# Mutations in a nanobody designed against a Clostridium endoflagellar protein

The nanobody covered a surface of the Clostridium endoflagellar protein made up of a strand rich in lysine and hydrophobic residues, a loop bearing a proline and a glutamate, and a segment near the N terminus. CDR3 lay along the strand, and CDR2 faced the loop. All structures were computed, and every outcome came from comparing predicted interfaces, with nothing measured.

Target sequence, possibly a single domain of the protein: MIQLTGMNRESFTLNAEHIEKIEQVPESLITLVNGKKYIVIETPDEIIKRVKKYKSDIITLGIQGEFRK

Starting nanobody sequence: QVQLQESGGGLVQAGGSLRLSCAASGSTSNVAVYGWYRQAPGKEREFVAGISRRGRTNYADSVKGRFTISRDNDTVYLQMNSLKPEDTAVYYCAALVYDPGEPGGVYEYWGQGTQVTVSS

Backbone model:
């Protein structure tokens, strides 16, 4: 899950695994695999960085869990 | 809730100009973005230009410097200069409208399209 911001500064979370494409039109437009569309204030580069951070955090938690065993 | 009607398409020689118009009607107060897309035969629909309610714009690289998007209230224009045969397509007006029931969510509305044909 990544946190994003709507144009009215409303925060919401989105499943990063469901993102099909990100466009700039000029606003950032996210299309999910189910066809739903979202406009956010974050740039495409910012969205990509949050997706990378999310995936990195999942990997880190998995590694930490193995060390504690 | 938003209806879009394109006009201004036609046949033009390479190097010529056309101006497309898109009249929006209905519940237009919540339109976040108006845009132009195009679809050539056998190709996927592609983004051409977009304009936000505050007037920010973006263009596909293939049209930068030749096309200009603008708006006057709920009428959106696409000025197309220095037209090339590869600009031949059906041009669609689109509107992205905020969904009041979902943060960040939008609905997408489309016009029926207008044909632009650029002869060599």
């Amino acid at each position: 899950m990544i946190q994003l911001t709507g144009m009215n500064r409303e925060s919401f979370t989105l499943n990063a695994e469901h993102i099909e494409k990100i466009e700039q039109v000029p606003e950032s437009l996210i299309t999910l695999v189910n066809g739903k569309k979202y406009i956010v204030i974050e740039t495409p580069d910012e969205i990509i960085k949050r997706v990378k951070k999310y995936k990195s955090d999942i990997i880190t938690l998995g590694i930490q869990g193995e060390f504690r065993k | 809730q938003v209806q879009l009607q394109e006009s201004g398409g036609g046949l033009v020689q390479a190097g010529g100009s056309l101006r497309l118009s898109c009249a929006a009607s209905g519940s237009t107060s919540n339109v976040a973005v108006y845009g132009w897309y195009r679809q050539a035969p056998g190709k996927e629909r592609e983004f051409v230009a977009g304009i936000s309610r505050r007037g920010r714009t973006n263009y596909a690289d293939s049209v930068k410097g030749r096309f200009t998007i603008s708006r006057d209230n709920d009428t959106v224009y696409l000025q197309m200069n220095s037209l090339k045969p590869e600009d031949t397509a059906v041009y669609y007006c689109a509107a992205l409208v905020y969904d009041p029931g979902e943060p960040g969510g939008v609905y997408e509305y489309w016009g029926q399209g207008t044909q632009v044909t650029v002869s060599s």

Numbering runs sequentially along each chain and follows no antibody scheme. Each variant was made from the best design so far and compared with it. All mutations were in the nanobody, and target residues are marked as such.

## Variant 1: aspartate in place of Asn58

Aspartate in place of Asn58, in CDR2, weakened the modelled interaction. The asparagine had hydrogen-bonded to the backbone of target Gln24 and rested against target Pro26. Aspartate kept only the proline contact, and Val33 lost touch with target Val25. A negative charge may have been unwelcome beside the loop that carries target Glu27.

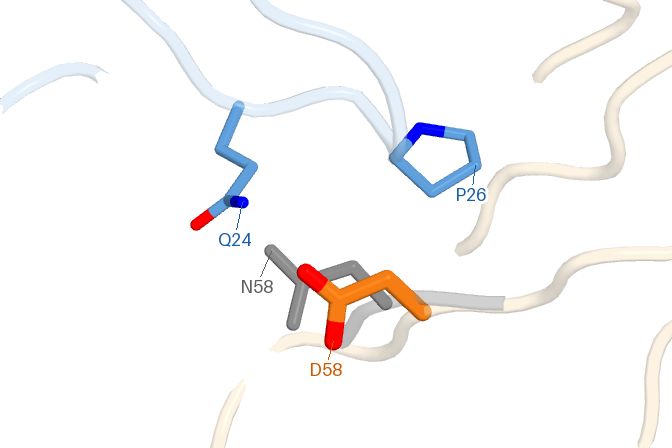
Aspartate (orange) in place of Asn58 (gray), with target Gln24 and Pro26 in blue. Here and below, any dashes link polar atoms that lie close in one sampled model; the description keeps to bonds found in a majority of the models.

## Variant 2: isoleucine in place of Gly104

Isoleucine in place of Gly104, in CDR3, was predicted to impair binding severely. The glycine had formed a main-chain hydrogen bond with target Ile39, whereas the variant could not be placed reliably on the target. A branched side chain probably lacked room, or disfavored the backbone shape needed for this pairing.

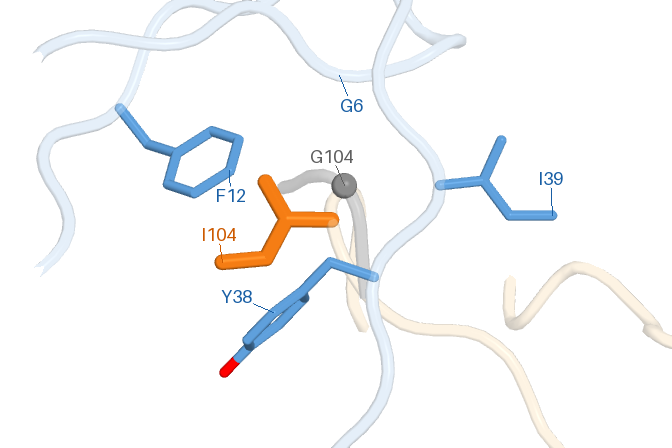
Isoleucine in place of Gly104, with target Gly6, Phe12, Tyr38 and Ile39.

## Variant 3: proline in place of Ile51

With proline in place of Ile51, the design ranked lower, and its binding position became uncertain. This CDR2 isoleucine had only grazed target Val25 and Pro26, so lost contact explained little. Proline, which is rigid and lacks an amide hydrogen, may have distorted the strand leading into the loop.

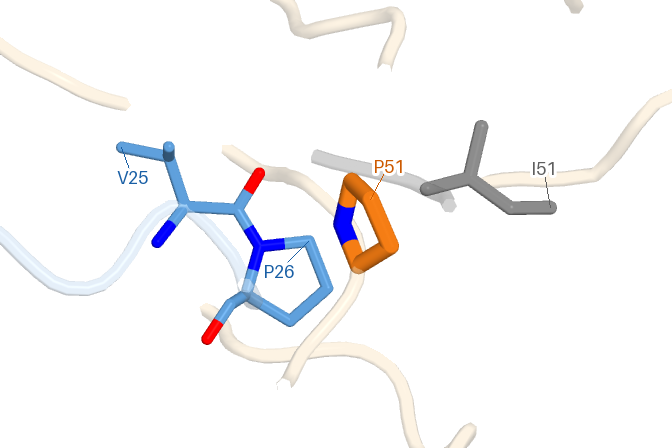
Proline in place of Ile51, laid onto the earlier design's pose, with target Val25 and Pro26.

## Variant 4: asparagine in place of Ser52

Asparagine in place of Ser52, in CDR2, left predicted binding essentially unchanged. Serine had touched target Glu27, while asparagine also hydrogen-bonded to it and reached target Pro26. The new bond perhaps only repaid the cost of removing water from the polar groups. Serine was retained.

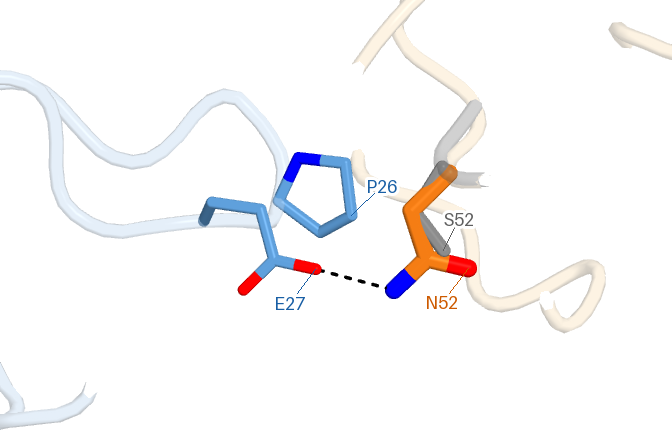
Asparagine in place of Ser52, with target Pro26 and Glu27.

## Variant 5: arginine in place of Gly105

Arginine in place of Gly105, in CDR3, strengthened the modelled interaction. Glycine had made only glancing contact with target Lys37 and Tyr38, whereas arginine lay against target Lys36 and Tyr38. Covering the lysine's hydrocarbon chain and the aromatic ring apparently outweighed the nearness of the lysine's positive charge. This variant became the best design so far.

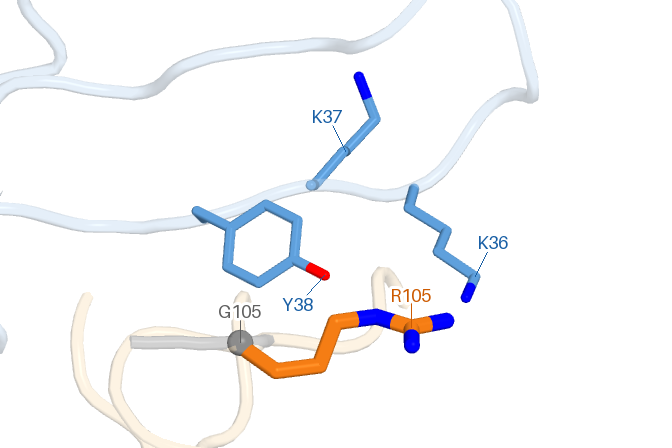
Arginine in place of Gly105, with target Lys36, Lys37 and Tyr38.

## Variant 6: lysine in place of Asn58

Lysine in place of Asn58 was computed to be favorable and was carried forward. It gave up the hydrogen bond to the backbone of target Gln24 but lay across target Val25 and Pro26, and Arg56 also settled against that proline. Since both lysine and aspartate lost the hydrogen bond, their opposite outcomes more likely reflected charge and nonpolar reach.

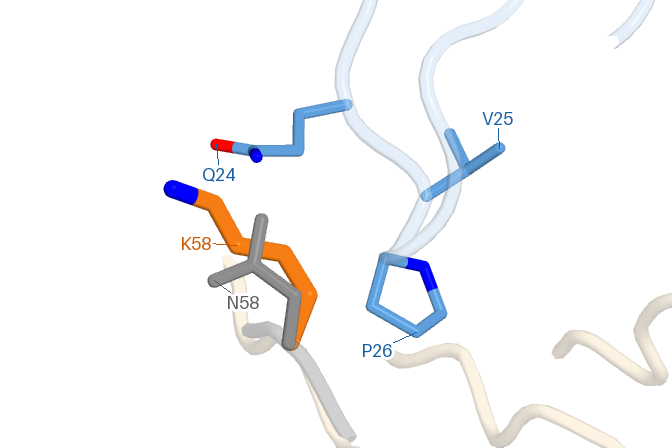
Lysine in place of Asn58, with target Gln24, Val25 and Pro26.

## Variant 7: methionine in place of Arg56

Methionine in place of Arg56, in CDR2, ranked about level and was not adopted. Arginine had formed a salt bridge with target Glu27 and a hydrogen bond to the backbone of target Pro26, besides resting on that proline. Methionine preserved only the nonpolar contact, suggesting that the polar bonds added little net benefit.

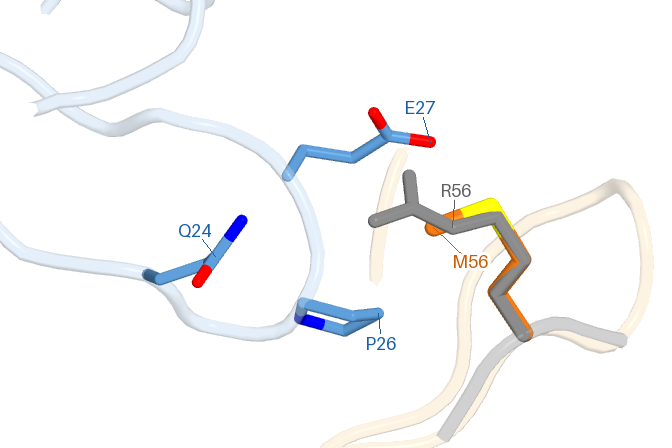
Methionine in place of Arg56, with target Gln24, Pro26 and Glu27.

## Variant 8: asparagine in place of Ser52

Asparagine in place of Ser52, now alongside Lys58 and Arg105, was computed to be neutral. It again added contact with target Pro26 and a hydrogen bond to target Glu27, and Lys58 reached target Gln24. However, Arg56 lost its salt bridge to the glutamate, which may have offset these gains.

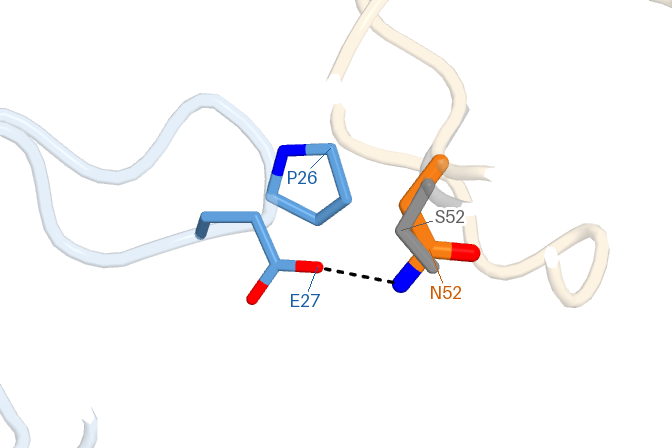
Asparagine in place of Ser52, shown with target Pro26 and Glu27.

## Variant 9: leucine in place of Tyr98 and glutamine in place of Glu108

Leucine in place of Tyr98 and glutamine in place of Glu108, both in CDR3, together gave a better predicted binder, which became the best design so far. Leucine kept the tyrosine's contact with target Met7, while glutamine largely withdrew from target Lys37, which the glutamate had touched.

Elsewhere, Arg53 reached target Met7, and Ser52 met target Pro26 and hydrogen-bonded to target Glu27. Lys58 lost contact with target Val25, as did Leu96 with target Ile39. The interface seemed to have resettled, but this variant alone could not assign credit to either mutation.

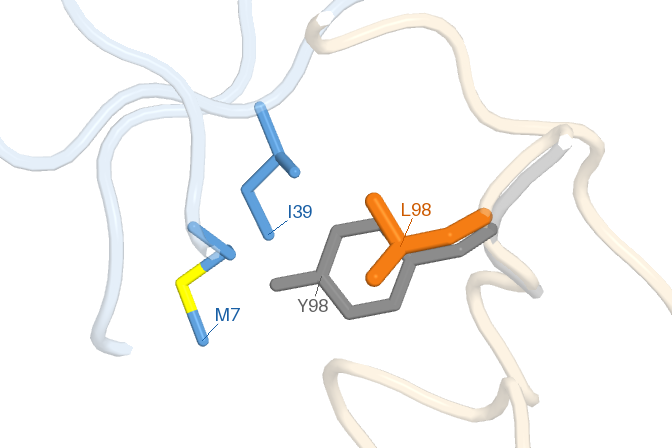
Leucine in place of Tyr98, with target Met7 and Ile39.

## Variant 10: aspartate in place of Arg105 and glutamate in place of Val106

Aspartate in place of Arg105 with glutamate in place of Val106 made a far poorer predicted binder, with no dependable placement on the target. Arginine had covered target Lys36 and Tyr38. Valine had paired its backbone with target Lys37 and nestled against that residue and target Tyr38 and Ile39. Despite the nearby lysines, this stretch seemed to need nonpolar contact more than opposite charge, although the two mutations were not separated.

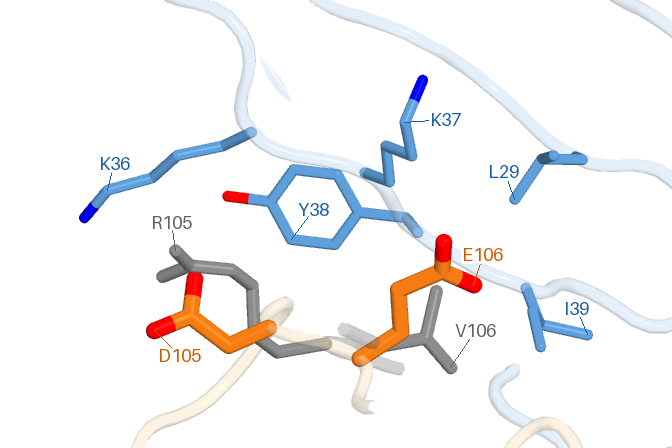
Aspartate in place of Arg105 and glutamate in place of Val106, with target Leu29, Lys36, Lys37, Tyr38 and Ile39.

## Variant 11: asparagine in place of Ser52 and isoleucine in place of Leu96

Asparagine in place of Ser52 and isoleucine in place of Leu96 barely altered the modelled interaction, and neither was kept. Asparagine repeated the contacts that serine now made. In CDR3, isoleucine retained the leucine's contact with target Leu29 and added target Val25. Val33 shifted from target Glu27 toward target Val25 and Pro26, while Arg53 lost target Met7 and its hydrogen bond to target Asn8, so gains and losses may have cancelled.

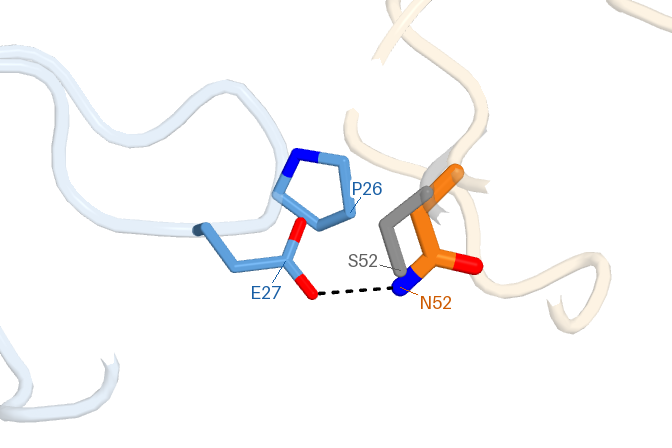
Asparagine in place of Ser52, beside target Pro26 and Glu27.

## Variant 12: leucine in place of Gly50

Leucine in place of Gly50, in CDR2, was computed to be unfavorable. Glycine had skimmed target Val25 and Pro26, and leucine pressed directly on the valine. Val33 also met that valine, and Lys58 hydrogen-bonded to the backbone of target Gln24. However, framework Phe47 lost target Val25, and both Val33 and Ser52 lost close contact with target Glu27. The added bulk probably nudged the target loop out of a better fit.

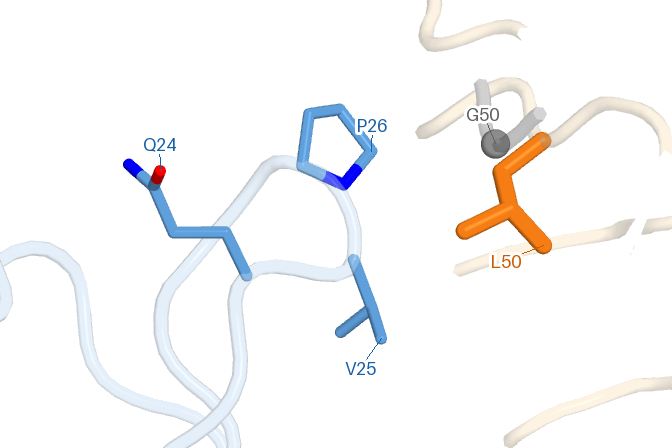
Leucine in place of Gly50, with target Gln24, Val25 and Pro26.

## Variant 13: asparagine in place of Ser52

On its own, asparagine in place of Ser52 ranked alongside the best design so far. Both side chains touched target Pro26 and hydrogen-bonded to target Glu27. Lys58 gained target Gln24 and Val25, while Val33 lost target Glu27 and Arg53 lost target Met7 and Asn8. Contacts were redistributed without evident benefit.

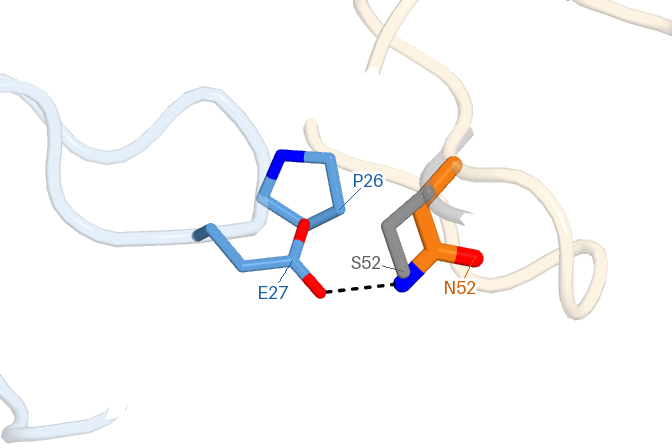
Asparagine in place of Ser52, near target Pro26 and Glu27.

## Variant 14: tyrosine in place of Gly101

Tyrosine in place of Gly101, in CDR3, had no clear effect on predicted binding. Neither residue made lasting contact with the target, so the ring probably remained in solvent. Lys58 regained target Val25, while Ser52 lost its hydrogen bond to target Glu27 and Arg53 left target Met7. Glycine was retained.

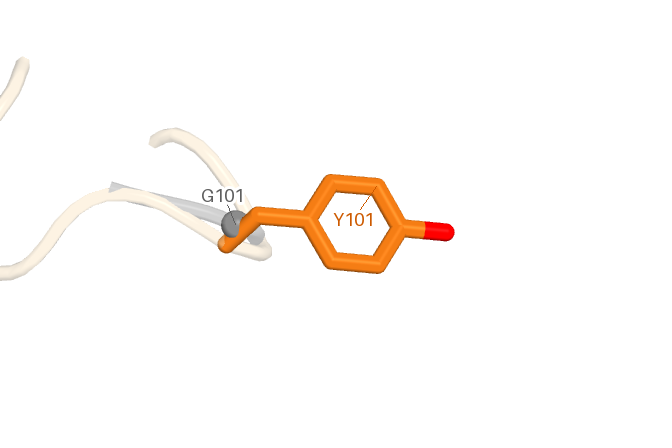
Tyrosine in place of Gly101, with no target residue close enough to be drawn.

## Variant 15: glutamate in place of Gln108

Restoring glutamate in place of Gln108 left the ranking about the same, and glutamine stayed. Glutamate renewed the contact with target Lys37, which glutamine had only brushed. This indifference suggested that the gain in variant 9 came mainly from Leu98, whose smaller side chain may have fitted better beside target Met7.

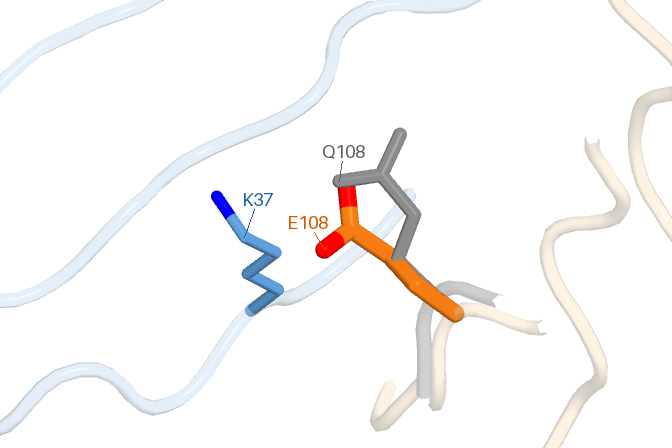
Glutamate in place of Gln108, with target Lys37.

## Variant 16: serine in place of Val33

Serine in place of Val33, in CDR1, was computed to be neutral and was not carried forward. Valine had rested against target Glu27 and Ile39, whereas serine came only lightly against target Val25, Pro26 and Ile39. The valine's contacts apparently contributed little.

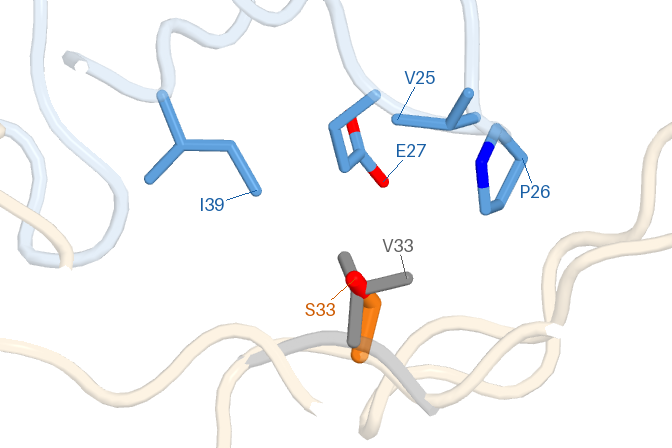
Serine in place of Val33, with target Val25, Pro26, Glu27 and Ile39.

## Variant 17: serine in place of Asn30 and asparagine in place of Ser52

With serine in place of Asn30 and asparagine in place of Ser52, the modelled interaction held steady, and neither mutation was adopted. Position 30, in CDR1, stayed clear of the target, and Asn52 matched the serine's contacts. Lys58 gained a hydrogen bond to target Gln24, Val33 moved from target Glu27 to target Val25, and Arg53 again parted from target Met7 and Asn8.

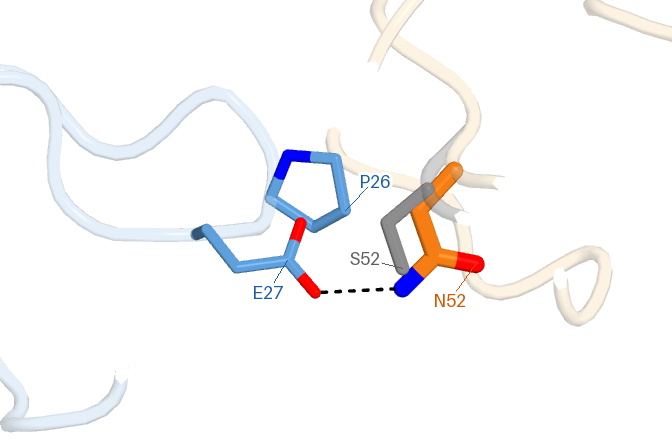
Asparagine in place of Ser52, drawn with target Pro26 and Glu27.

## Variant 18: phenylalanine in place of Ile51

Phenylalanine in place of Ile51 neither improved nor impaired predicted binding, and isoleucine was kept. Both residues only grazed target Pro26. Tolerance of a large ring supported the inference that proline had acted through the nanobody's backbone.

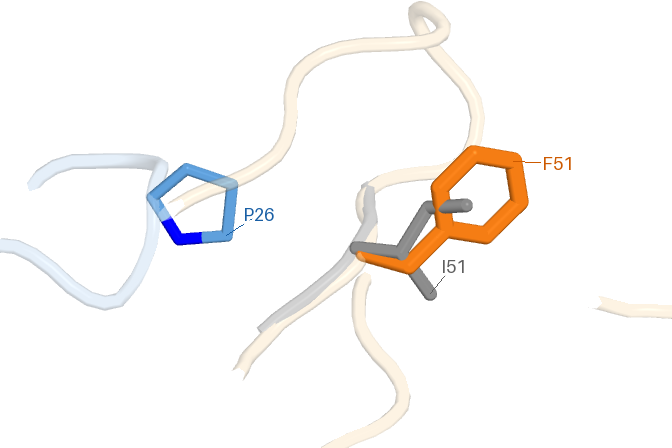
Phenylalanine in place of Ile51, with target Pro26.

## Variant 19: glycine in place of Ala32

Glycine in place of Ala32, in CDR1, ranked about equally and was not adopted. Removing the methyl group loosened the contact with target Met7, and Val33 and Ser52 eased away from target Glu27. These contacts appeared to be dispensable.

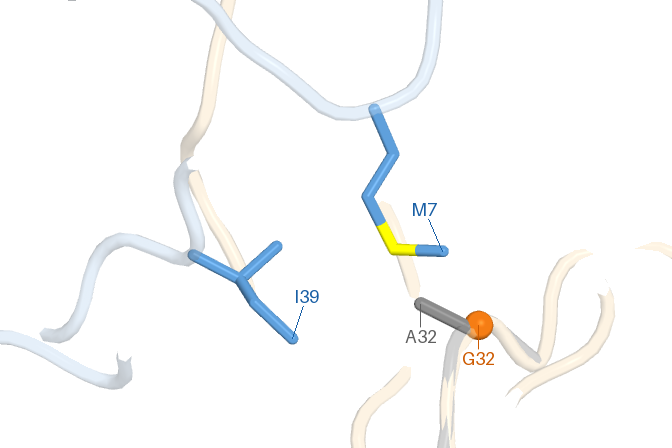
Glycine in place of Ala32, with target Met7 and Ile39.

## The final design

Variant 9 was the best design overall, carrying Lys58, Leu98, Arg105 and Gln108. It ranked far higher than the starting nanobody, and its interface was predicted with confidence.

Final sequence: QVQLQESGGGLVQAGGSLRLSCAASGSTSNVAVYGWYRQAPGKEREFVAGISRRGRTKYADSVKGRFTISRDNDTVYLQMNSLKPEDTAVYYCAALVLDPGEPGRVYQYWGQGTQVTVSS

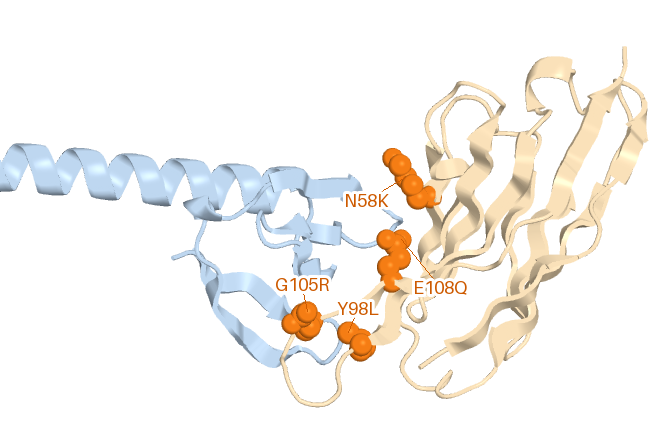
The final complex, with the target in pale blue, the nanobody in pale orange and the side chains that differ from the start as orange spheres.

## What the predictions favored against this target

The predictions favored a CDR3 paired with the target's strand, through main-chain hydrogen bonds from Gly104 to target Ile39 and from Val106 to target Lys37. The preferred arrangement had glycine at 104, a long side chain such as arginine at 105 over target Lys36 and Tyr38, and nonpolar valine at 106. Beside these, Glu102 hydrogen-bonded to target Tyr38 and Pro103 lay against target Glu10 and Phe12, though neither was varied.

At the target's Val25–Glu27 loop, the predictions favored lysine at 58 and glycine at 50, with Phe47 against target Val25. Arginine or methionine served at 56, and serine or asparagine at 52. Aliphatic side chains suited position 96, against target Leu29, and probably position 98, against target Met7. The substitutions tried at 30, 32, 33, 101 and 108 made little difference.

The changes to avoid, by these predictions, were bulk at 104 or 50, proline at 51, aspartate at 58, and an acidic pair at 105 and 106. Close fit appeared to matter more than added hydrogen bonds or charge pairing with the target's lysines.